The starting design was a 121-residue nanobody directed at thioredoxin, a small redox protein.

Target sequence: MATTRQFSSFSDLLATTDKPLLVDFYADWCGPCRMMAPILEQVKKHLKSEVEVVKIDSERYPQLSSQYHVQALPTLILFHRGREVQRWEGVQPPEVLIDAIRRL

Starting nanobody: QVQLQESGGGLVQAGGSLRLSCAASGRTSSIYAVGWFRQAPGTEREFVAAIKWNSGSTYYADSVKGRFTISIDKAKNTVYLQMNSLKPEDTAVYYCAAYVYLTRYVLYAYWGQGTQVTVSS

Folding the sequences together gives this model.
Amino acid sequence: MATTRQFSSFSDLLATTDKPLLVDFYADWCGPCRMMAPILEQVKKHLKSEVEVVKIDSERYPQLSSQYHVQALPTLILFHRGREVQRWEGVQPPEVLIDAIRRL
Amino acid sequence: QVQLQESGGGLVQAGGSLRLSCAASGRTSSIYAVGWFRQAPGTEREFVAAIKWNSGSTYYADSVKGRFTISIDKAKNTVYLQMNSLKPEDTAVYYCAAYVYLTRYVLYAYWGQGTQVTVSS
Repeated sequence: MATTRQFSSFSDLLATTDKPLLVDFYADWCGPCRMMAPILEQVKKHLKSEVEVVKIDSERYPQLSSQYHVQALPTLILFHRGREVQRWEGVQPPEVLIDAIRRL
Repeated sequence: QVQLQESGGGLVQAGGSLRLSCAASGRTSSIYAVGWFRQAPGTEREFVAAIKWNSGSTYYADSVKGRFTISIDKAKNTVYLQMNSLKPEDTAVYYCAAYVYLTRYVLYAYWGQGTQVTVSS
């Protein structure tokens, strides 16, 4: 139930979201991943309604990590109009993410 | 790069025990954590247990807590999953994954090929 609903919910999000979607693949035990939380808050604060930010727990949804070939934590993937536009492996400064989103 | 080989799977009666091994080779000095996952046919892969390489901190899925124990032998670069009180619903292919620092800012995952565990009633 929850697995099917969550998988369908992410697919639905990709299909229905018309603004940039920044996805953060993480795990609770992942030390570097914890550094991304304040960075993503800065990105959301700066871009407000210009971006949708979603975090995906790789322990809970390893099938999504496999589907998108995520092999590193954290991995950030920027989607626009249902397509992957850019990805980053590892902690990124907020300026890098903001600039990438603004250029869409 | 890190290579992982699972072993120790097999057929066991319900209530029985089995110990899985995950042997790591290659650049093992940068391993941060090793986890076990499992997947039964027609289901999604699910988390089972993980251990941090240096601290020995352990993490368990609720469904296995109290029955499974993850441990590490650093001298052999091997992580074990001791599975006790096995149930038919534990039947799955079990995979280990090693999370390795590429830099201090990123962990990269390496996966084994899996080992079959079948628990008969």

All structures and binding changes here came from computer prediction rather than experiment. Numbering is sequential along each chain, with no antibody scheme.

The nanobody sat mainly on target loops. Its CDR3 made backbone hydrogen bonds from Tyr105, Leu107 and Ala109 to the target's Val91, Leu73 and Gln71, respectively. Binder residues Tyr32, Lys52, Tyr59 and Tyr99 gathered around the target's Trp29, while framework residues Glu44 and Phe47 met the target's Gln63 and Glu59.

Substitutions were always in the binder. Each mutant was built on and compared with the reference, the best design up to that point.

## Mutant 1

The p.Arg104Gly + p.Val106Pro mutant's predicted engagement with the target faded sharply. In CDR3, Arg104 had only grazed the target's Pro32, while Val106 had rested against its Glu89 and Gly90. The mutant could not be placed reliably. Glycine loosens a backbone and proline constrains it, so either may have disturbed the loop.

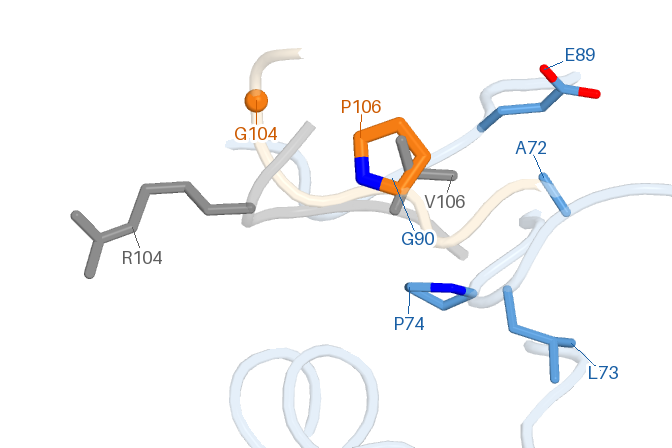
The p.Arg104Gly + p.Val106Pro sites near target Leu73, Glu89 and Gly90, with old side chains gray, new ones orange and target residues blue. In every panel, a dashed line is a polar contact in that particular model; the description keeps to bonds found in a majority of the models.

## Mutant 2

So here was the deal with p.Tyr108Leu: it was predicted to bind worse. This CDR3 tyrosine had leaned on the target's Gln71 and hydrogen-bonded to it. Leucine only brushed Gln71 and Ala72, and with no polar group on its side chain, it was probably a poorer partner for glutamine.

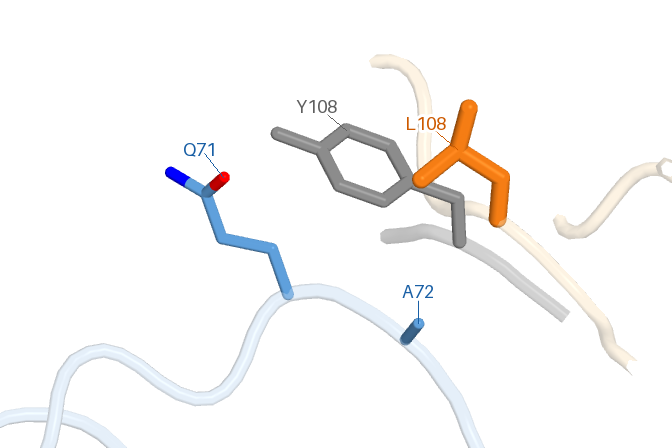
The p.Tyr108Leu site beside target Gln71 and Ala72.

## Mutant 3

Compared with the reference, the binder carrying p.Lys52Leu showed a gain in predicted affinity. In CDR2, Lys52 had touched the target's Trp29 but also put a positive charge near its Arg34. Leucine made only light contact with Trp29, so relief of charge repulsion seemed a likelier explanation than improved packing. This mutant became the reference.

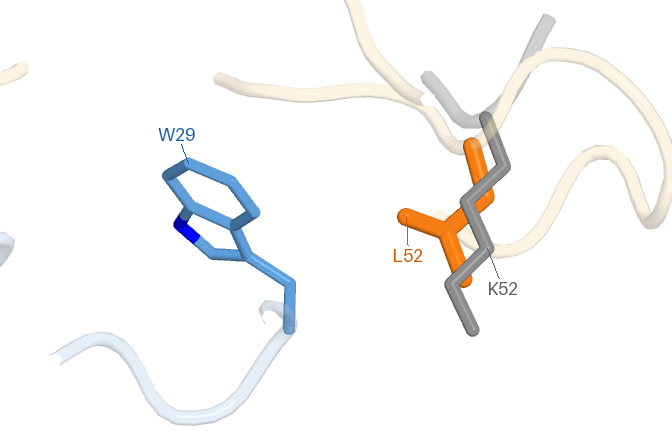
The p.Lys52Leu site beside target Trp29.

## Mutant 4

With p.Leu52Phe + p.Tyr59Trp, modelled engagement fell steeply. Both CDR2 residues had bordered the target's Trp29, Leu52 loosely and Tyr59 more closely. No dependable binding arrangement emerged for the mutant. Enlarging both side chains may have crowded the tryptophan, though neither change was tested alone.

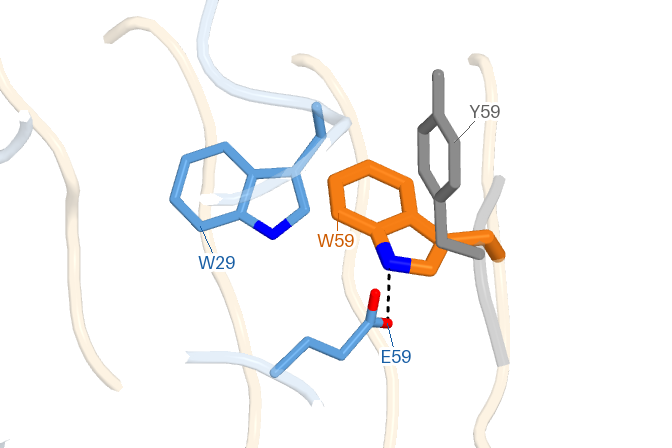
The p.Tyr59Trp site with target Trp29 and Glu59.

## Mutant 5

The verdict on p.Thr103Asn was that predicted binding stayed about the same. Neither threonine nor asparagine at this CDR3 position kept consistent contact with the target, so the swap between small polar residues had little to act on. It was not adopted here.

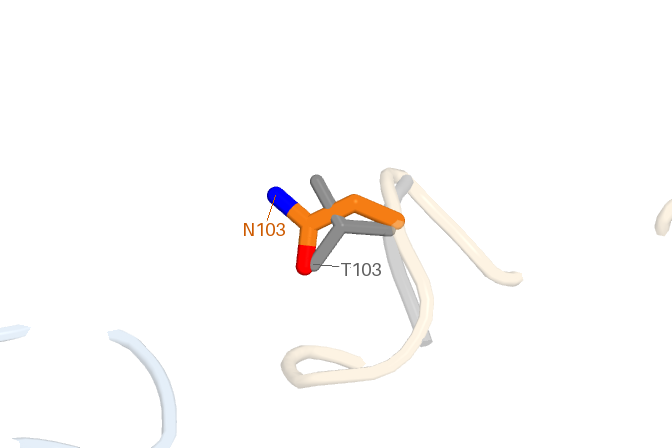
The p.Thr103Asn site, with no target residue near enough to draw.

## Mutant 6

Against the reference, p.Tyr105Asn + p.Tyr108Arg showed a large loss of predicted affinity. Asn105 kept the backbone bond and contact with the target's Val91 but lost the tyrosine's contact with Met35. Arg108 still lay against the target's Gln71, though no longer against Ala72. Uncovering the hydrophobic methionine was a plausible cost, but the two effects could not be separated.

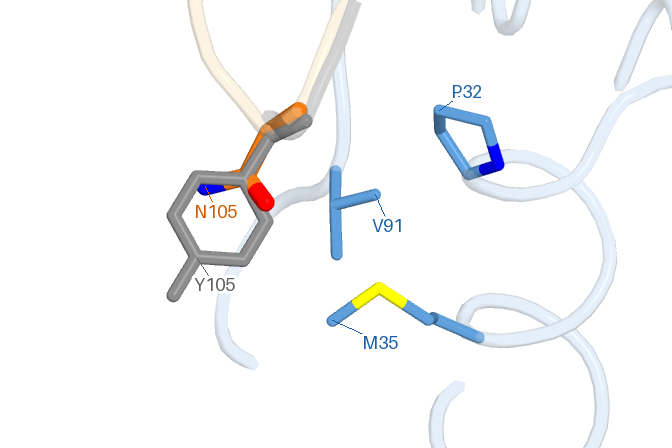
The p.Tyr105Asn site with target Pro32, Met35 and Val91.

## Mutant 7

Predicted engagement dropped heavily for p.Tyr32Ser + p.Val106Gly. In the reference, CDR1's Tyr32 had lain against the target's Trp29 and hydrogen-bonded to the backbone of Trp29 and Gly31. The mutant's position on the target was uncertain. Serine was probably too short to do the same job, and glycine removed the side chain that had met the target's Glu89 and Gly90.

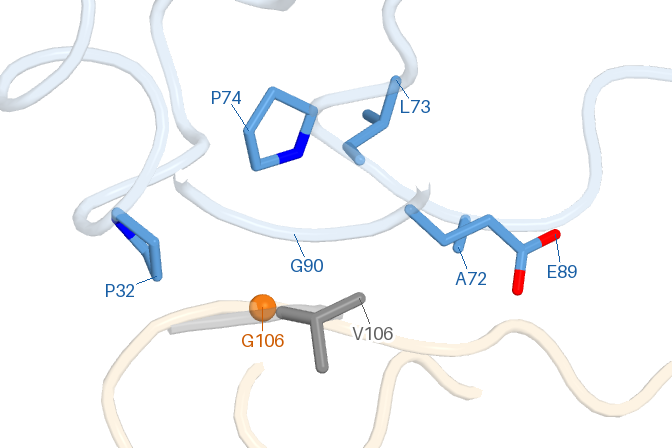
The p.Val106Gly site near target Leu73, Glu89 and Gly90.

## Mutant 8

As for p.Val106His + p.Leu107Tyr, it was expected to bind far worse. Besides its backbone bond, Leu107 in CDR3 had nestled against the target's Cys30 and Pro32, with Val106 lying against Glu89 and Gly90. No trustworthy complex was obtained, perhaps because rings were too bulky for this closely fitted stretch.

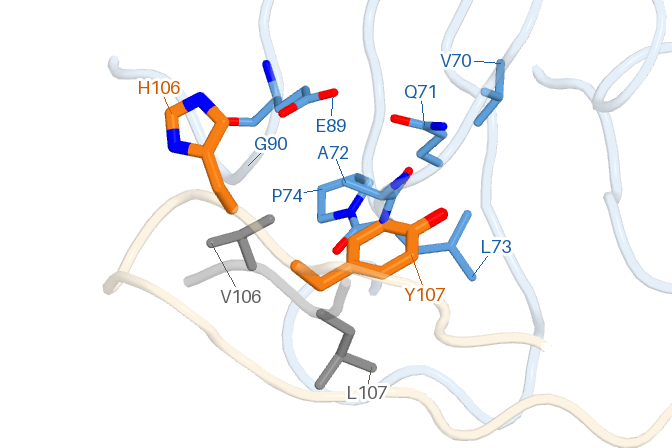
The p.Val106His + p.Leu107Tyr mutant laid onto the reference's pose, near target Gln71, Leu73, Glu89 and Gly90.

## Mutant 9

Relative to the reference, p.Val100Ala + p.Tyr108Arg + p.Ala109Ile gained predicted affinity. Arg108 stayed against the target's Gln71 and formed a salt bridge with its Glu89. Ile109 preserved the backbone bond to Gln71 and added packing against Gln71 and Ala72. Position 100 had no lasting target contact either way, and the binder's Tyr32 lost its bond to the target's Gly31.

Charge pairing and the larger hydrophobic side chain could both have helped, but neither was isolated. Arg108 had made no salt bridge in mutant 6, so its role apparently depended on its neighbors. All three substitutions went into the new reference.

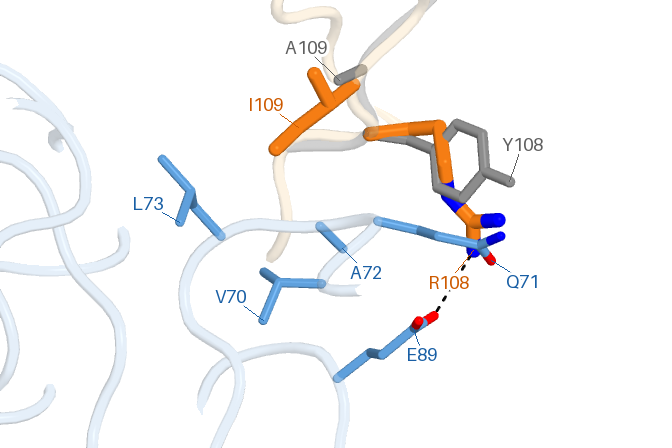
The p.Tyr108Arg + p.Ala109Ile sites with target Gln71, Ala72 and Glu89.

## Mutant 10

The p.Leu107Met mutant's computed engagement weakened drastically. Leucine had fitted against the target's Cys30 and Pro32 while bonding to the backbone of Leu73, whereas the methionine version found no convincing placement. Both residues are hydrophobic and similar in size, which suggested that leucine's branched shape mattered.

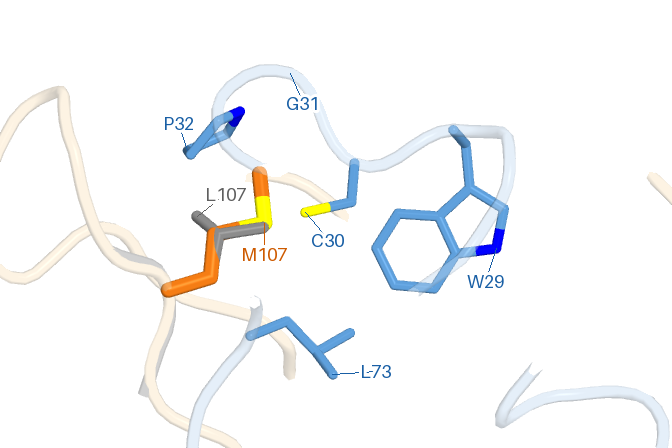
The p.Leu107Met site with target Trp29, Cys30, Pro32 and Leu73.

## Mutant 11

The story with p.Tyr105Val + p.Leu107Gln was much poorer predicted binding. The original residues had covered the target's Met35, Val91, Cys30 and Pro32, and the mutant could not be positioned with any certainty. Shortening one side chain and making the other polar probably suited this largely nonpolar surface badly.

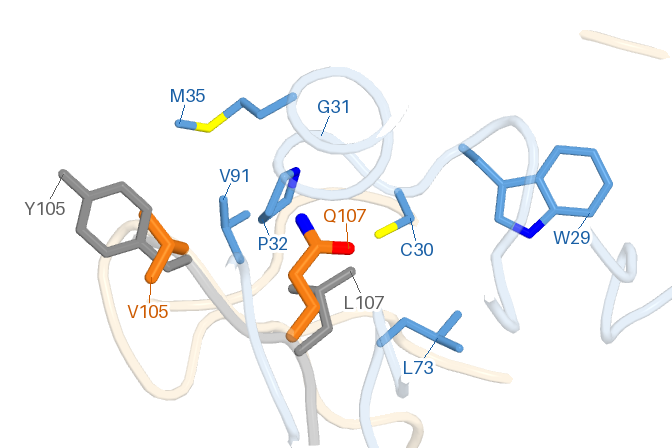
The p.Tyr105Val + p.Leu107Gln sites with target Cys30, Pro32, Met35 and Val91.

## Mutant 12

Next to the reference, the binder with p.Val106Ser lost a great deal of predicted affinity. Valine had sat against the target's Glu89 and Gly90, but serine only skimmed those residues, Pro32 and Leu73. The binder's Tyr101 also came away from the target's Pro32. Valine may therefore have helped hold the loop in shape as well as filling space.

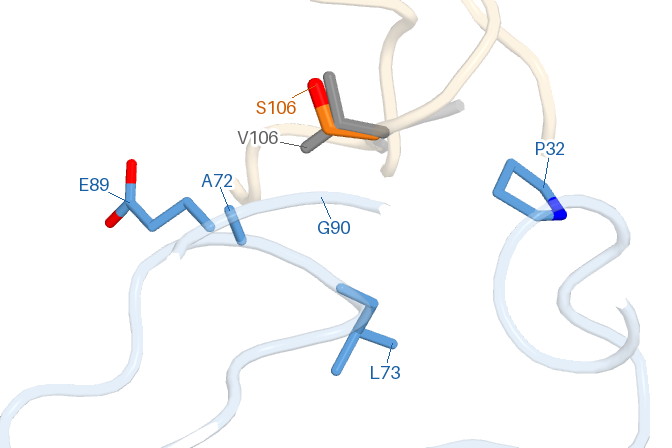
The p.Val106Ser site with target Pro32, Leu73, Glu89 and Gly90.

## Mutant 13

With p.Tyr101Glu + p.Thr103Asn, predicted engagement intensified. Tyr101 in CDR3 had touched the target's Pro32, but neither Glu101 nor Asn103 held a persistent target contact. Elsewhere, the binder's Tyr32 regained its bond to the target's Gly31 backbone, and Val106 lost contact with the target's Glu89.

Because p.Thr103Asn had made little difference on an earlier reference, glutamate was the likelier contributor, although the contacts did not clearly explain the gain. Both substitutions were carried forward.

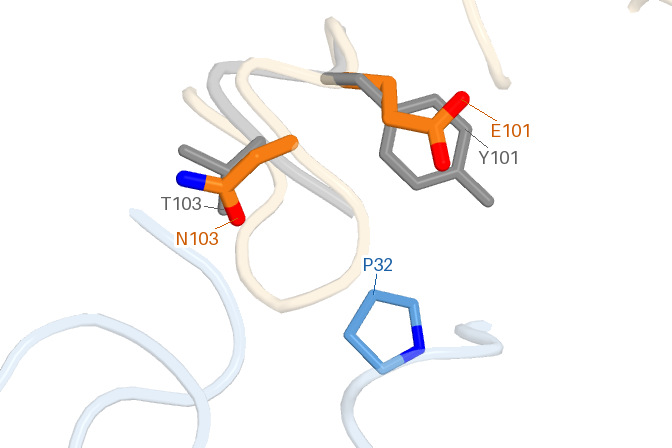
The p.Tyr101Glu + p.Thr103Asn sites near target Pro32.

## Mutant 14

For p.Tyr32Arg + p.Leu107Phe + p.Arg108Lys, the prediction was far weaker binding. Arg32 lost the tyrosine's hold on the target's Trp29 and Gly31. Phe107 kept leucine's contacts and also reached Trp29. Lys108 merely grazed the target's Gln71 and Ala72, without arginine's hydrogen bond to Gln71 or salt bridge to Glu89. Keeping the positive charge had not preserved those interactions, though any of the changes could have contributed to the drop.

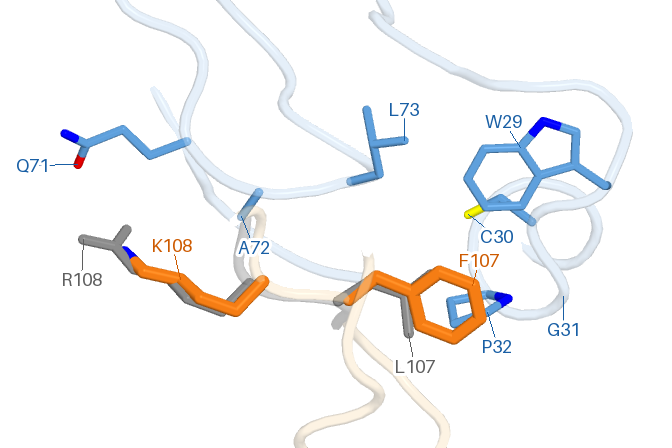
The p.Leu107Phe + p.Arg108Lys sites with target Trp29, Cys30, Pro32 and Gln71.

## Mutant 15

Compared with the reference, p.Val106Ser + p.Leu107Ala + p.Ile109Ala showed a steep loss of modelled affinity. It trimmed the CDR3 side chains that had met the target's Gly90, Cys30, Pro32, Gln71 and Ala72, and no reliable complex resulted. Serine at 106 had already been costly alone, so this said little about either alanine.

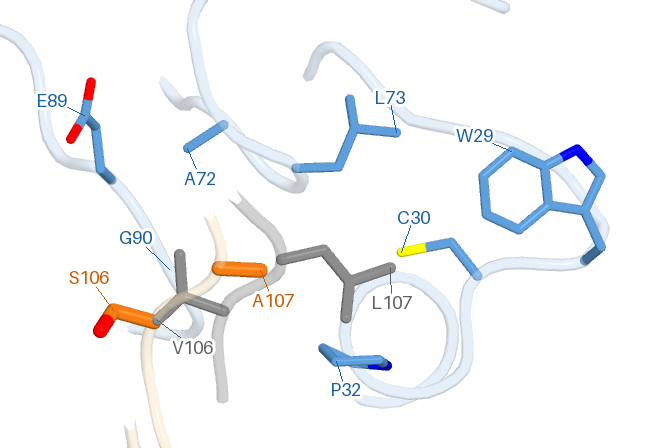
The p.Val106Ser + p.Leu107Ala sites, with the mutant laid onto the reference's pose, near target Cys30, Pro32 and Gly90.

## Mutant 16

Predicted engagement declined greatly with p.Tyr32Phe + p.Arg108Tyr. Phe32 still lay against the target's Trp29 but, lacking a hydroxyl, made no hydrogen bonds to the Trp29 and Gly31 backbone. Tyr108 rested on the target's Ala72, without arginine's links to Gln71 and Glu89. Losing polar interactions at both sites was the likely cause, in unknown proportions.

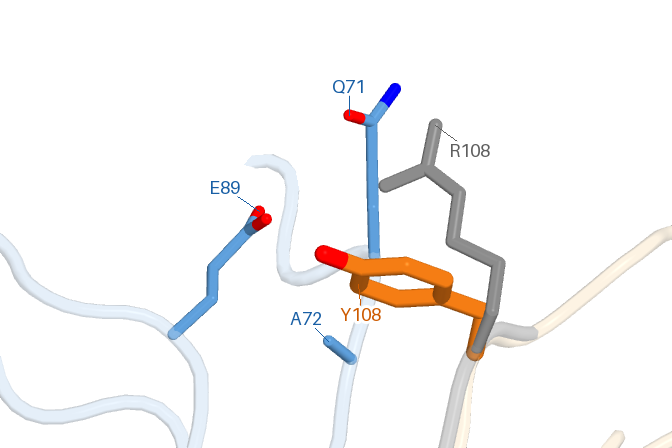
The p.Arg108Tyr site with target Gln71, Ala72 and Glu89.

## Mutant 17

The upshot for p.Tyr32Trp + p.Leu107Val was that it was expected to bind much worse. Trp32 touched the target's Cys30 in place of tyrosine's interactions with Trp29 and Gly31, and the binder's Tyr59 lost contact with Trp29 too. Val107 retained the same partners as leucine. That pointed toward disruption around Trp29, without clearing the shorter valine.

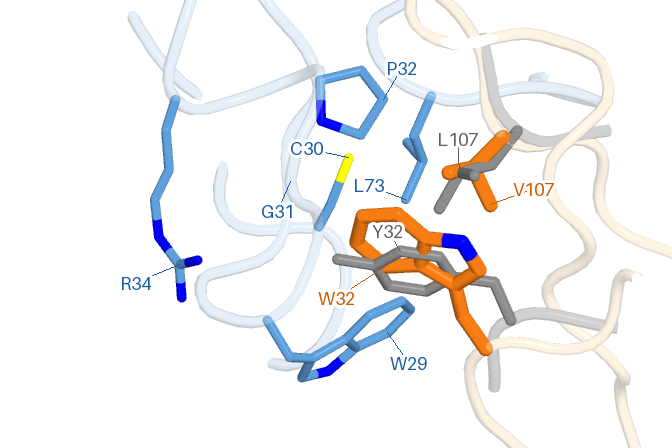
The p.Tyr32Trp + p.Leu107Val sites with target Trp29, Cys30, Gly31 and Pro32.

## Mutant 18

Against the reference, the binder carrying p.Leu52Pro lost predicted affinity. By this stage Leu52 had settled against the target's Trp29, which proline hardly reached. Proline also avoided lysine's positive charge, so its shorter reach or its constraint on the CDR2 backbone probably explained the loss.

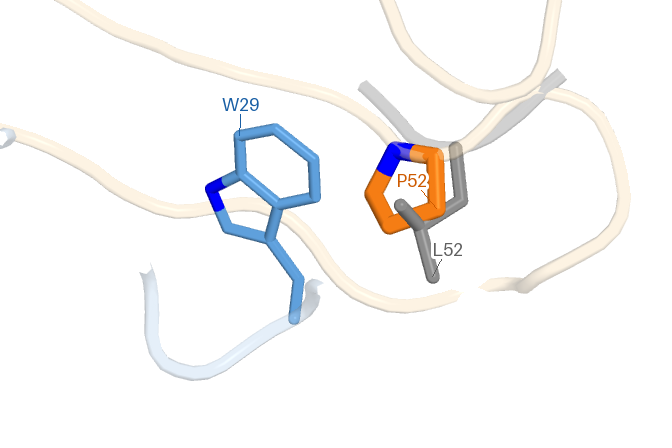
The p.Leu52Pro site beside target Trp29.

## The best design and what the target wanted

Mutant 13 was the best overall, carrying p.Lys52Leu + p.Val100Ala + p.Tyr101Glu + p.Thr103Asn + p.Tyr108Arg + p.Ala109Ile. It was predicted to bind far better than the start, with a confidently modelled interface.

Final nanobody: QVQLQESGGGLVQAGGSLRLSCAASGRTSSIYAVGWFRQAPGTEREFVAAILWNSGSTYYADSVKGRFTISIDKAKNTVYLQMNSLKPEDTAVYYCAAYAELNRYVLRIYWGQGTQVTVSS

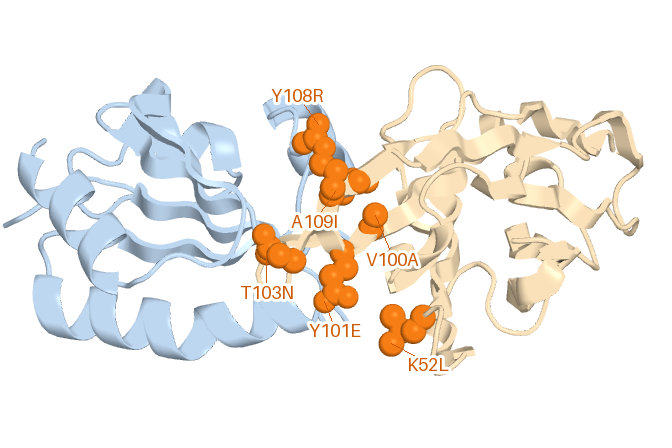
The whole final complex, with the target pale blue, the binder pale orange and side chains that differ from the start as orange spheres.

The predictions favored a CDR3 whose backbone bonded to the target's Val91, Leu73 and Gln71, supported by well-fitted side chains. Binder positions 106 and 107 preferred valine and leucine, as even lone changes to serine and methionine, respectively, were very costly. With less direct evidence, the predictions also favored tyrosine at 105 over the target's Met35 and Val91, and arginine at 108 reaching its Gln71 and Glu89, alongside isoleucine at 109. Positions 100, 101 and 103 needed no steady target contact.

Around the target's Trp29, the favored binder residues were an uncharged, medium-sized leucine at 52, tyrosine at 59, and tyrosine at 32 with its hydroxyl available to the target backbone, though 32 and 59 were only changed in combinations. The predictions argued against positive charge near the target's Arg34, proline at 52, extra bulk around Trp29, and shrinking, enlarging or adding polarity to binder residues 105 to 107.